Designing a nanobody against SecB

A protein surface made of both strand and helix asks a binder for several kinds of chemistry at once. Backbone groups need hydrogen-bond partners, nonpolar side chains need cover, and nearby charges must stay solvated or find a counterpart. Here that surface belongs to the preprotein translocase subunit SecB of Shewanella sp. c952, and the binder is a 125-residue nanobody.

Target sequence: MDRAGGNWNPQINLDLQTGVTELSPEIQEVVLTVTVSAKQGEKTAFLVEVKQAGVFLLRNLSEEDTKRAFGAICPNVLFPYARAQVSHLVTQGGFPQLLLPPVNFDALFAANANQSSPDAPGNPQPN

Starting nanobody: QVQLQESGGGLVQAGGSLRLSCAASGRTRSLQEMGWFRQAPGKEREFVATINLISDRTYYTDSVKGRFTISRDNAKNTVYLQMNSLKPDDTAVYYCAASNWFDYDPEERVDMDYWGQGTQVTVSS

In silico complex, binder last:
Amino acid sequence: MDRAGGNWNPQINLDLQTGVTELSPEIQEVVLTVTVSAKQGEKTAFLVEVKQAGVFLLRNLSEEDTKRAFGAICPNVLFPYARAQVSHLVTQGGFPQLLLPPVNFDALFAANANQSSPDAPGNPQPN
Amino acid sequence: QVQLQESGGGLVQAGGSLRLSCAASGRTRSLQEMGWFRQAPGKEREFVATINLISDRTYYTDSVKGRFTISRDNAKNTVYLQMNSLKPDDTAVYYCAASNWFDYDPEERVDMDYWGQGTQVTVSS
């Protein structure tokens, strides 16, 4: 790693995604994908992508509770494992240690609920 | 496997309105996002609007903000695009798309896993 002291000042971008695959009516595979990129100037120093999967039993849930499970509960369970793998891969790549801050998916899910992009039209009835 | 079927396209005069529908069938419980893309003749396909099926958050490309509204019917696996104040520049084939992936960062676009066959929207001057 060829860095002068204090010269390592990358822009860190963190992307979080979940994916769901139905294995049976009550059993779902949930995959949390954590993508971390570090850019210094216009060049990408590293890109790490970790996919952490888990198999979850979802039984007797309403649609609303199922949404919360996929959007918050399941990824909250998966994130500590993904975070550890990110730190490991970055260090193995010869870069300074990167430890992702804790992520509260309940808060992320709540912040995304009923929120539109900044100039989204909304639909007041003429309205 | 998910199948998407668009409907509601057609010919309309500038300033008019259309409502597109997209019905999803198959293994739809795992869908995380649905939306609309469009492709005008000679141009690349572009993002129009999406709705996150987990959070109900909506996203729009700048050129349609204030004119188009994406919505869904919770009891049906159907997404709608209400298109108002249509302009000739809105003329395109509109594609419904869906994904098994949800992105928590609204500045990022998730690659779509499923696509419909498209419906033509033509706006005459």
């Amino acid at each position: 790693m060829d860095r002068a002291g204090g010269n390592w000042n990358p822009q860190i971008n963190l992307d979080l995604q979940t994916g769901v695959t139905e294995l049976s009516p009550e059993i779902q595979e949930v995959v949390l994908t954590v993508t971390v990129s570090a850019k210094q100037g216009e060049k990408t120093a590293f890109l790490v992508e970790v996919k952490q999967a888990g198999v979850f039993l979802l039984r007797n849930l309403s649609e609303e509770d199922t949404k919360r499970a996929f959007g918050a509960i399941c990824p909250n369970v998966l994130f500590p494992y993904a975070r550890a793998q990110v730190s490991h891969l970055v260090t193995q790549g010869g870069f300074p240690q990167l430890l992702l801050p804790p992520v509260n998916f309940d808060a992320l899910f709540a912040a995304n609920a009923n929120q539109s992009s900044p100039d989204a039209p909304g639909n007041p009835q003429p309205n | 496997q998910v199948q998407l079927q668009e409907s509601g396209g057609g010919l309309v005069q500038a300033g008019g309105s259309l409502r597109l529908s997209c019905a999803a069938s198959g293994r739809t419980r795992s869908l995380q996002e649905m939306g609309w893309f469009r492709q005008a003749p000679g141009k690349e396909r572009e993002f129009v609007a999406t709705i996150n099926l987990i959070s109900d958050r909506t996203y729009y490309t700048d050129s349609v903000k204030g004119r188009f509204t994406i919505s869904r019917d919770n009891a049906k696996n159907t997404v709608y695009l209400q298109m108002n104040s249509l302009k000739p520049d809105d003329t395109a084939v509109y594609y419904c798309a869906a994904s098994n992936w949800f992105d928590y960062d609204p500045e990022e676009r998730v690659d779509m896993d499923y696509w419909g066959q498209g419906t033509q929207v033509t706006v005459s001057s």

Every structure and outcome here is computed rather than measured, with each effect resting on how a structure prediction rates the interface. Residues are numbered sequentially along each chain, without an antibody numbering scheme. All edits are to the nanobody, and each variant is built on and compared with the baseline, the best design up to that point. The first baseline is the starting nanobody, which cannot be placed on SecB with confidence.

1. For the I54→L + Y104→R variant, we'd expect binding to be weaker than the baseline's. The first edit moves the branch point of a nonpolar side chain in CDR2, and the second replaces an aromatic ring in CDR3 with a flexible, positively charged chain. Neither design has a reliable pose, so contacts cannot explain the loss, and the two edits cannot be judged separately. Both are dropped.

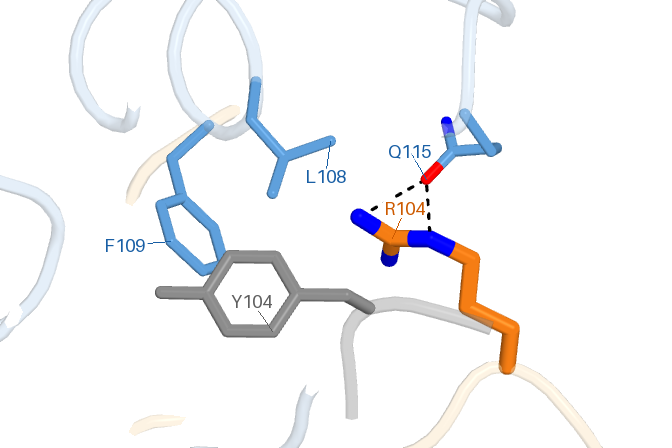
Y104→R near target L108, F109 and Q115, with the old binder laid onto the new pose; in all close-ups the old side chain is gray, the new one orange and target residues blue. Throughout, dashed lines are the polar contacts of just the one model drawn; the description keeps to bonds found in a majority of the models.

2. R57→I is likely a wash for predicted binding. This CDR2 position gives up its positive charge for a branched hydrocarbon, and the nanobody's placement is uncertain both before and after. The baseline keeps R57.

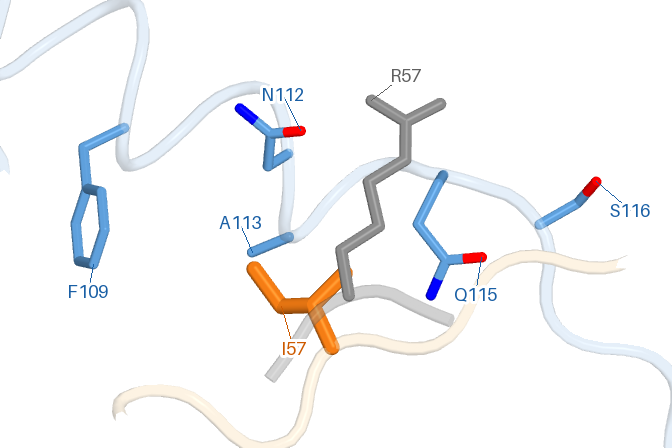
R57→I with target F109, N112, A113, Q115 and S116.

3. Owing to F102→P + Y104→L, the complex is predicted to weaken. CDR3 loses two aromatic rings, and proline also removes a backbone NH and restricts the loop's shape. Any of these changes could matter, but neither design gives a trustworthy pose to check them against. Neither edit is kept.

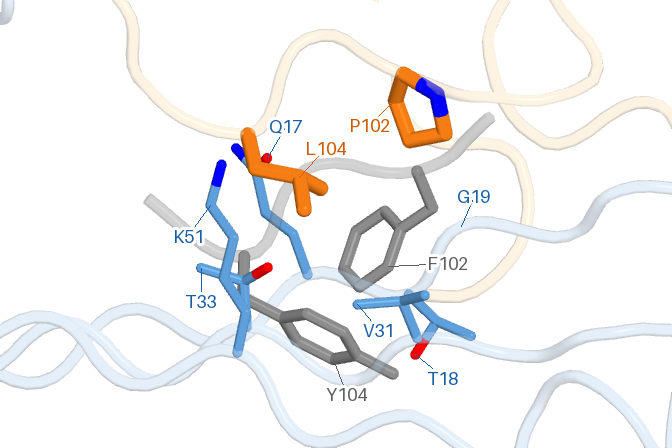
F102→P + Y104→L near target Q17, T18, G19 and V31, with the old binder laid onto the new pose.

4. Here R57→T keeps predicted binding steady, and the pose stays unresolved. A small polar side chain fares much like isoleucine and arginine, which suggests that the charge at this CDR2 position is not what limits the starting design. The baseline is unchanged.

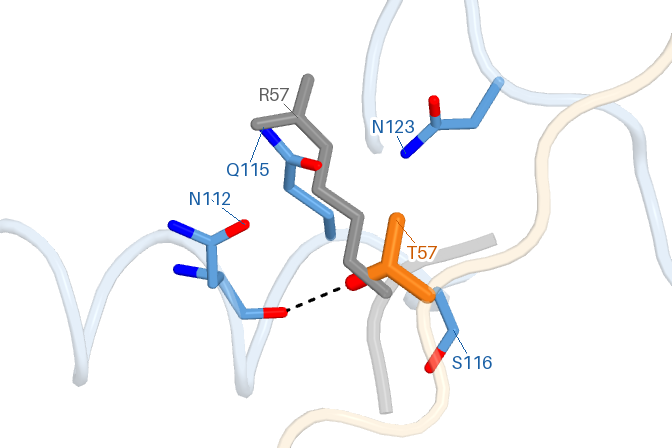
R57→T with target N112, Q115, S116 and N123.

5. With S30→T in place, modelled binding to the target is about the same as for the baseline. The edit keeps a hydroxyl in CDR1 and adds a methyl group beside it. There is still no dependable placement from which to read contacts, and S30 stays.

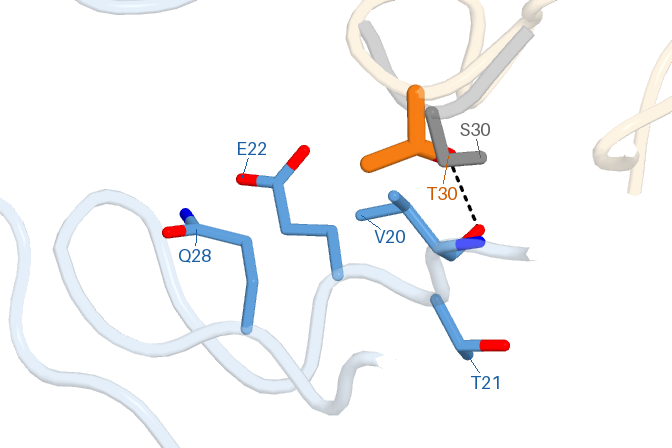
S30→T with target V20, T21, E22 and Q28.

6. For the D105→E variant, we'd expect binding to be stronger than the baseline's. Lengthening this CDR3 side chain by one methylene keeps its charge, and the nanobody now takes a well-defined position on SecB. The local contact does not explain the gain, since binder E105 lies close to target D15, another negative charge. The longer side chain may give the carboxylate more freedom or suit the loop's shape better, but both ideas are inferences. This variant becomes the baseline.

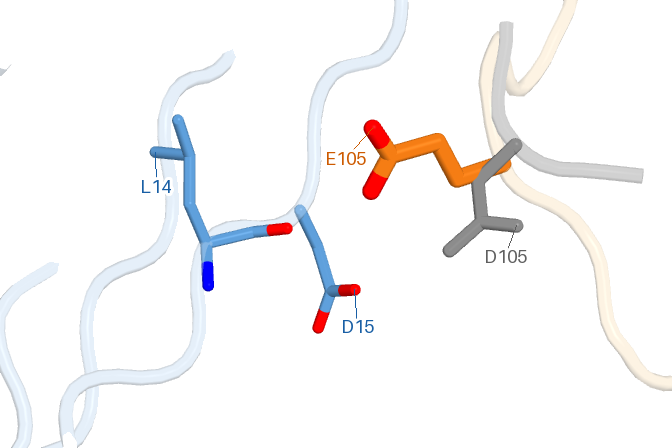
D105→E with target L14 and D15.

7. R27→N + I54→Y is likely a setback for predicted binding. In the baseline, R27 in CDR1 hydrogen-bonds to the backbone of target E22, and I54 in CDR2 rests against target F70 and F109. After the edits, the pose is no longer reliable. Asparagine may be too short to reach that backbone, or tyrosine too bulky and polar for the space beside the two rings. The variant does not separate these possibilities, and both edits are dropped.

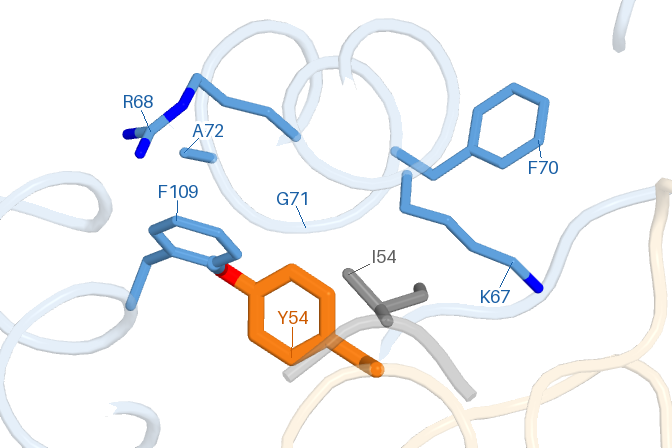
I54→Y with target K67, R68, F70, G71 and F109.

8. Owing to R57→F, the modelled complex weakens. Binder R57 lies against target N112 in the baseline, whereas the variant cannot be placed with confidence. A rigid nonpolar ring may suit that polar neighbor less well than a flexible arginine does. Isoleucine and threonine make little difference here in the starting design, so the result does not establish a need for positive charge. R57 stays.

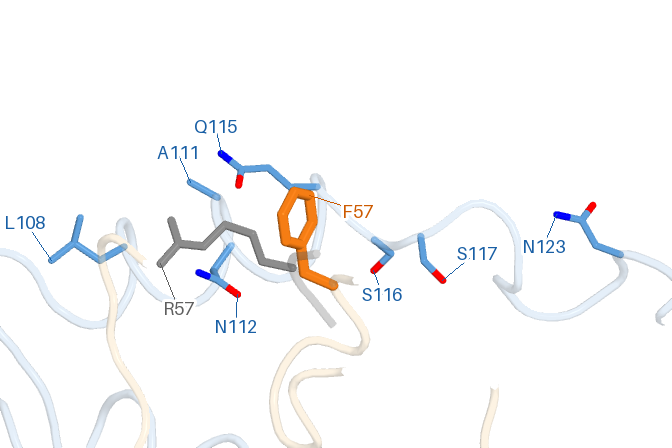
R57→F with target L108, A111, N112 and Q115.

9. Here Y104→I lowers predicted binding sharply. In the baseline, this CDR3 tyrosine makes a backbone-to-backbone hydrogen bond with target L16, nestles among target L16, T18, F105 and L108, and hydrogen-bonds to the backbone of target G71. It thus links the strand and the helices of the site. With isoleucine, no reliable pose remains, plausibly because a short, branched side chain supplies neither the ring's broad surface nor the hydroxyl's reach. The edit is discarded.

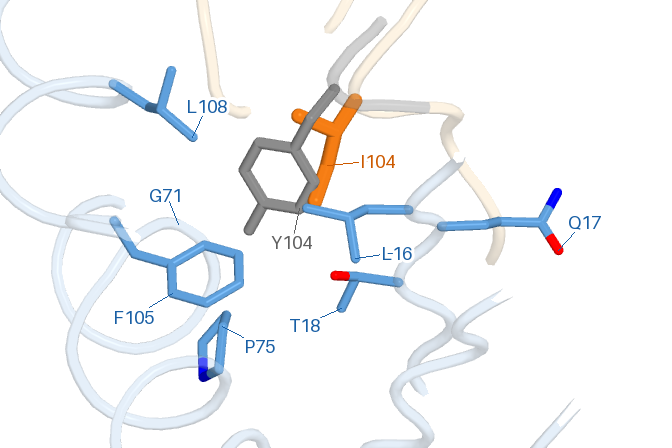
Y104→I with target L16, T18, G71, P75, F105 and L108.

10. With S55→N in place, binding to the target is predicted to be stronger than for the baseline. Serine at this CDR2 position only grazes target N112 and A113, while asparagine settles against target F109. Its larger, flat amide may offer more surface to that helical residue. Elsewhere, binder F102 gains packing against target T18 and binder R27 loses its hydrogen bond to the target E22 backbone, so the benefit need not be purely local. S55→N joins D105→E in the baseline.

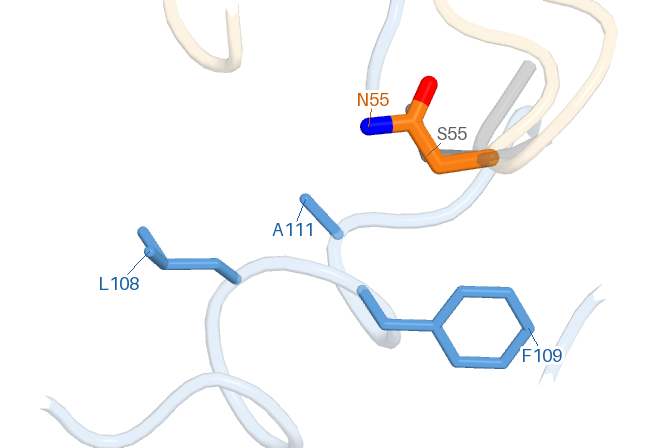
S55→N with target L108, F109 and A111.

11. For the Y104→L variant, we'd expect binding to be far weaker than the baseline's. The tyrosine again starts with hydrogen bonds to the backbones of target L16 and G71 and packing against target L16, T18, F105 and L108, and again its replacement leaves the pose uncertain. Leucine branches farther from the backbone than isoleucine yet also brings a large loss, which suggests that hydrophobicity alone is not enough here. Y104 stays.

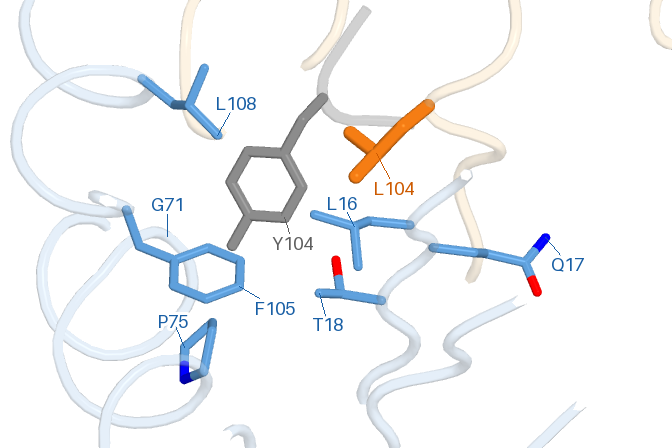
Y104→L with target L16, T18, G71, P75, F105 and L108.

12. V110→S is likely an improvement in predicted binding. Neither side chain at this CDR3 position makes a lasting contact with SecB, and a salt bridge between binder D56 and target K67 disappears, so the contacts do not account for the gain. An indirect effect of the smaller, more polar residue on loop shape is possible. The edit is carried forward.

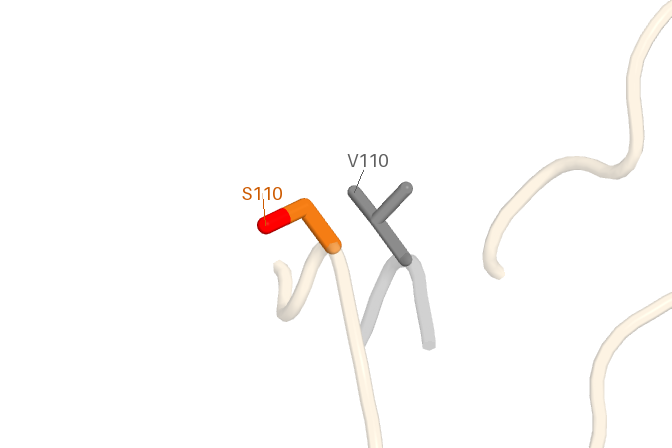
V110→S, with no target residue near enough to be drawn.

13. Owing to T58→Q, the complex is predicted to weaken greatly. This CDR2 residue has no persistent target contact before or after the edit. Elsewhere, binder W101 gains packing against target T18, G19 and V31, while binder R29 loses a hydrogen bond to target T66 and binder Y104 loses contact with target Q17. These exchanges do not clearly explain so large a loss. Threonine favors extended backbone shapes and may help support CDR2. The baseline keeps T58.

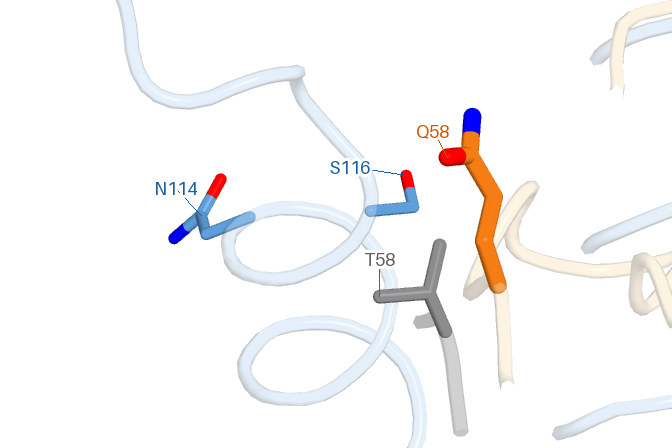
T58→Q with target N114 and S116.

14. Here N55→P + Y104→F lowers expected binding by a wide margin, and the pose shifts. Binder N55, which lies against target A113 in the current baseline, gives way to a proline touching target F109 and N112. Binder F104 keeps the backbone pairing with target L16 and most of the tyrosine's packing, but loses contact with target Q17 and the hydrogen bond to the target G71 backbone. The missing hydroxyl is a plausible cause, though proline's constraint on CDR2 could matter as much. Both edits are dropped.

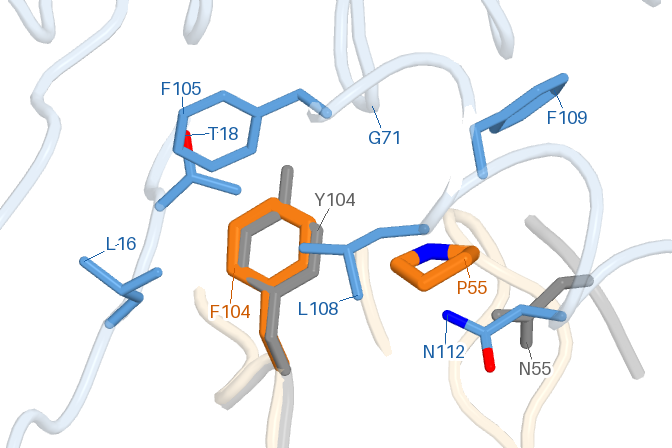
N55→P + Y104→F with target L16, T18, G71, F105, L108, F109 and N112.

15. With F102→Y in place, computed binding to the target is about the same as for the baseline. The pose moves, but either CDR3 residue pairs its backbone with that of target T18 and packs against it. The added hydroxyl finds no new partner, so the useful features are probably those the two residues share. F102 stays.

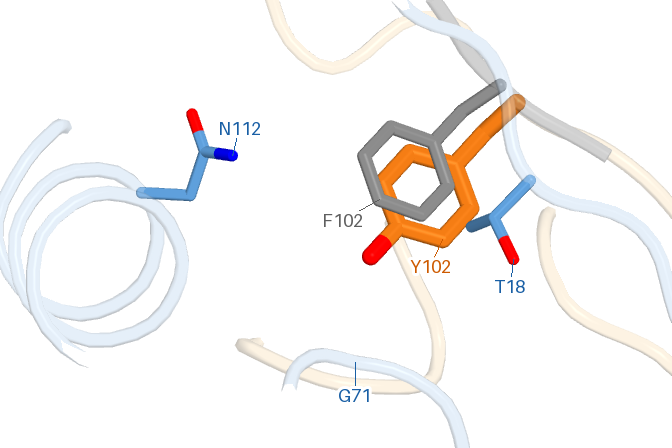
F102→Y with target T18, G71 and N112.

16. For the Q32→L + Y59→K variant, we'd expect binding to be stronger than the baseline's. In CDR1, Q32 touches target V20, whereas L32 reaches both V20 and F70, a nonpolar pair well suited to leucine. Position 59 in CDR2 has no consistent target contact as either tyrosine or lysine. As the pose adjusts, binder Y104 gains a hydrogen bond to target T18, and binder E105 gains packing against target D15 and a hydrogen bond to the target L16 backbone. Leucine offers the more direct explanation, but no variant isolates it. Both edits enter the baseline.

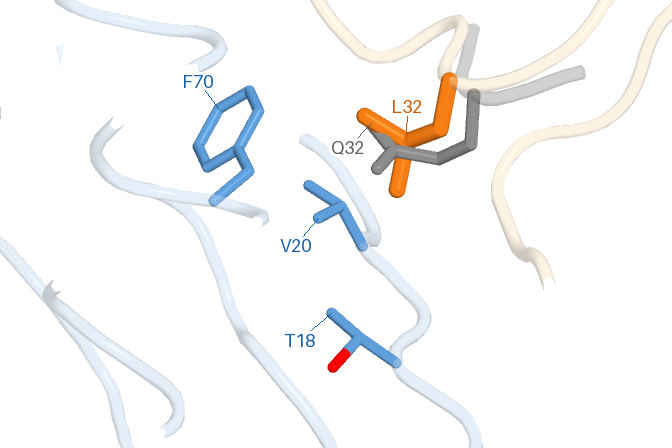
Q32→L with target T18, V20 and F70.

17. R27→K + L32→F is likely a setback for modelled binding. Both CDR1 residues add contacts: K27 packs against target E22 and hydrogen-bonds to its backbone, where R27 only brushes it, and F32 reaches target K67 as well as V20 and F70. The pose shifts, bringing hydrogen bonds from the binder R29 backbone to target K67 and from binder N55 to the target N112 backbone, along with contact between binder I54 and target A113. However, binder N55, F102 and E105 lose their packing against target F109, T18 and D15, respectively. The larger ring may push the loops out of a better fit, though the lysine could also contribute. Neither edit is kept.

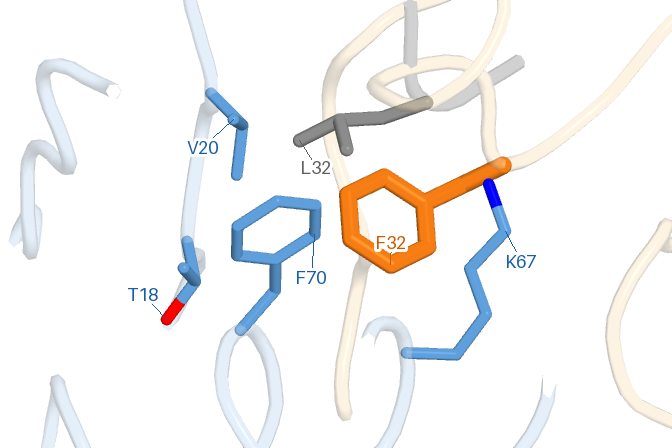
L32→F with target T18, V20, K67 and F70.

The best design overall is variant 16, which carries Q32→L + S55→N + Y59→K + D105→E + V110→S. It has a confidently modelled interface and is predicted to bind far better than the starting nanobody.

Final nanobody: QVQLQESGGGLVQAGGSLRLSCAASGRTRSLLEMGWFRQAPGKEREFVATINLINDRTKYTDSVKGRFTISRDNAKNTVYLQMNSLKPDDTAVYYCAASNWFDYEPEERSDMDYWGQGTQVTVSS

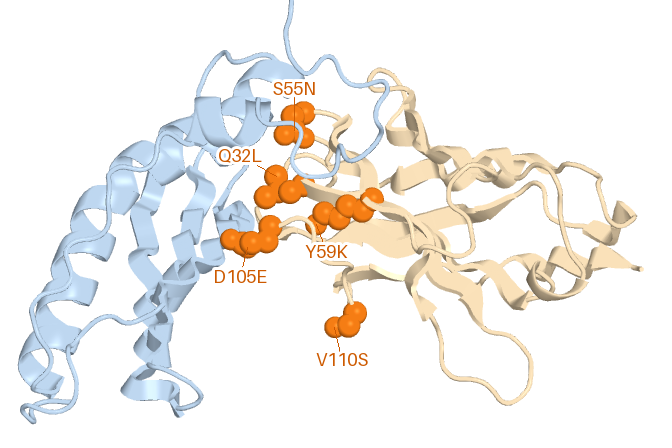
The whole final complex, with SecB pale blue, the nanobody pale orange and the side chains that differ from the start as orange spheres.

The predictions favor a binder whose CDR3 runs along the SecB strand, with the backbones of binder N100, F102 and Y104 hydrogen-bonded to those of target V20, T18 and L16. Binder W101 and D103 add contacts with target Q17. The clearest side-chain preference is for tyrosine at binder position 104, where its ring packs between strand and helix and it hydrogen-bonds to target T18 and the G71 backbone. Binder position 102 accepts phenylalanine or tyrosine, and position 105 does better with glutamate than with aspartate, despite the nearby target D15.

Around that core, the predictions favor medium-sized side chains against the target's nonpolar residues: binder L32 on target V20 and F70, binder S30 on target V20, and binder I54 and N55 on target F109, with the asparagine also hydrogen-bonding to that residue's backbone. Away from direct contact, they favor serine over valine at binder position 110 and threonine over glutamine at 58. The separate value of binder K59 is unknown.

The binder edits to avoid, on these predictions, are above all aliphatic replacements for Y104 and glutamine at 58, followed by phenylalanine at 57. Proline at 55 or 102, aromatic rings at 32 or 54, and phenylalanine or arginine at 104 also deserve caution, although each appears only alongside another edit. Extra contacts alone do not ensure better predicted binding, so judge each one together with the packing it displaces.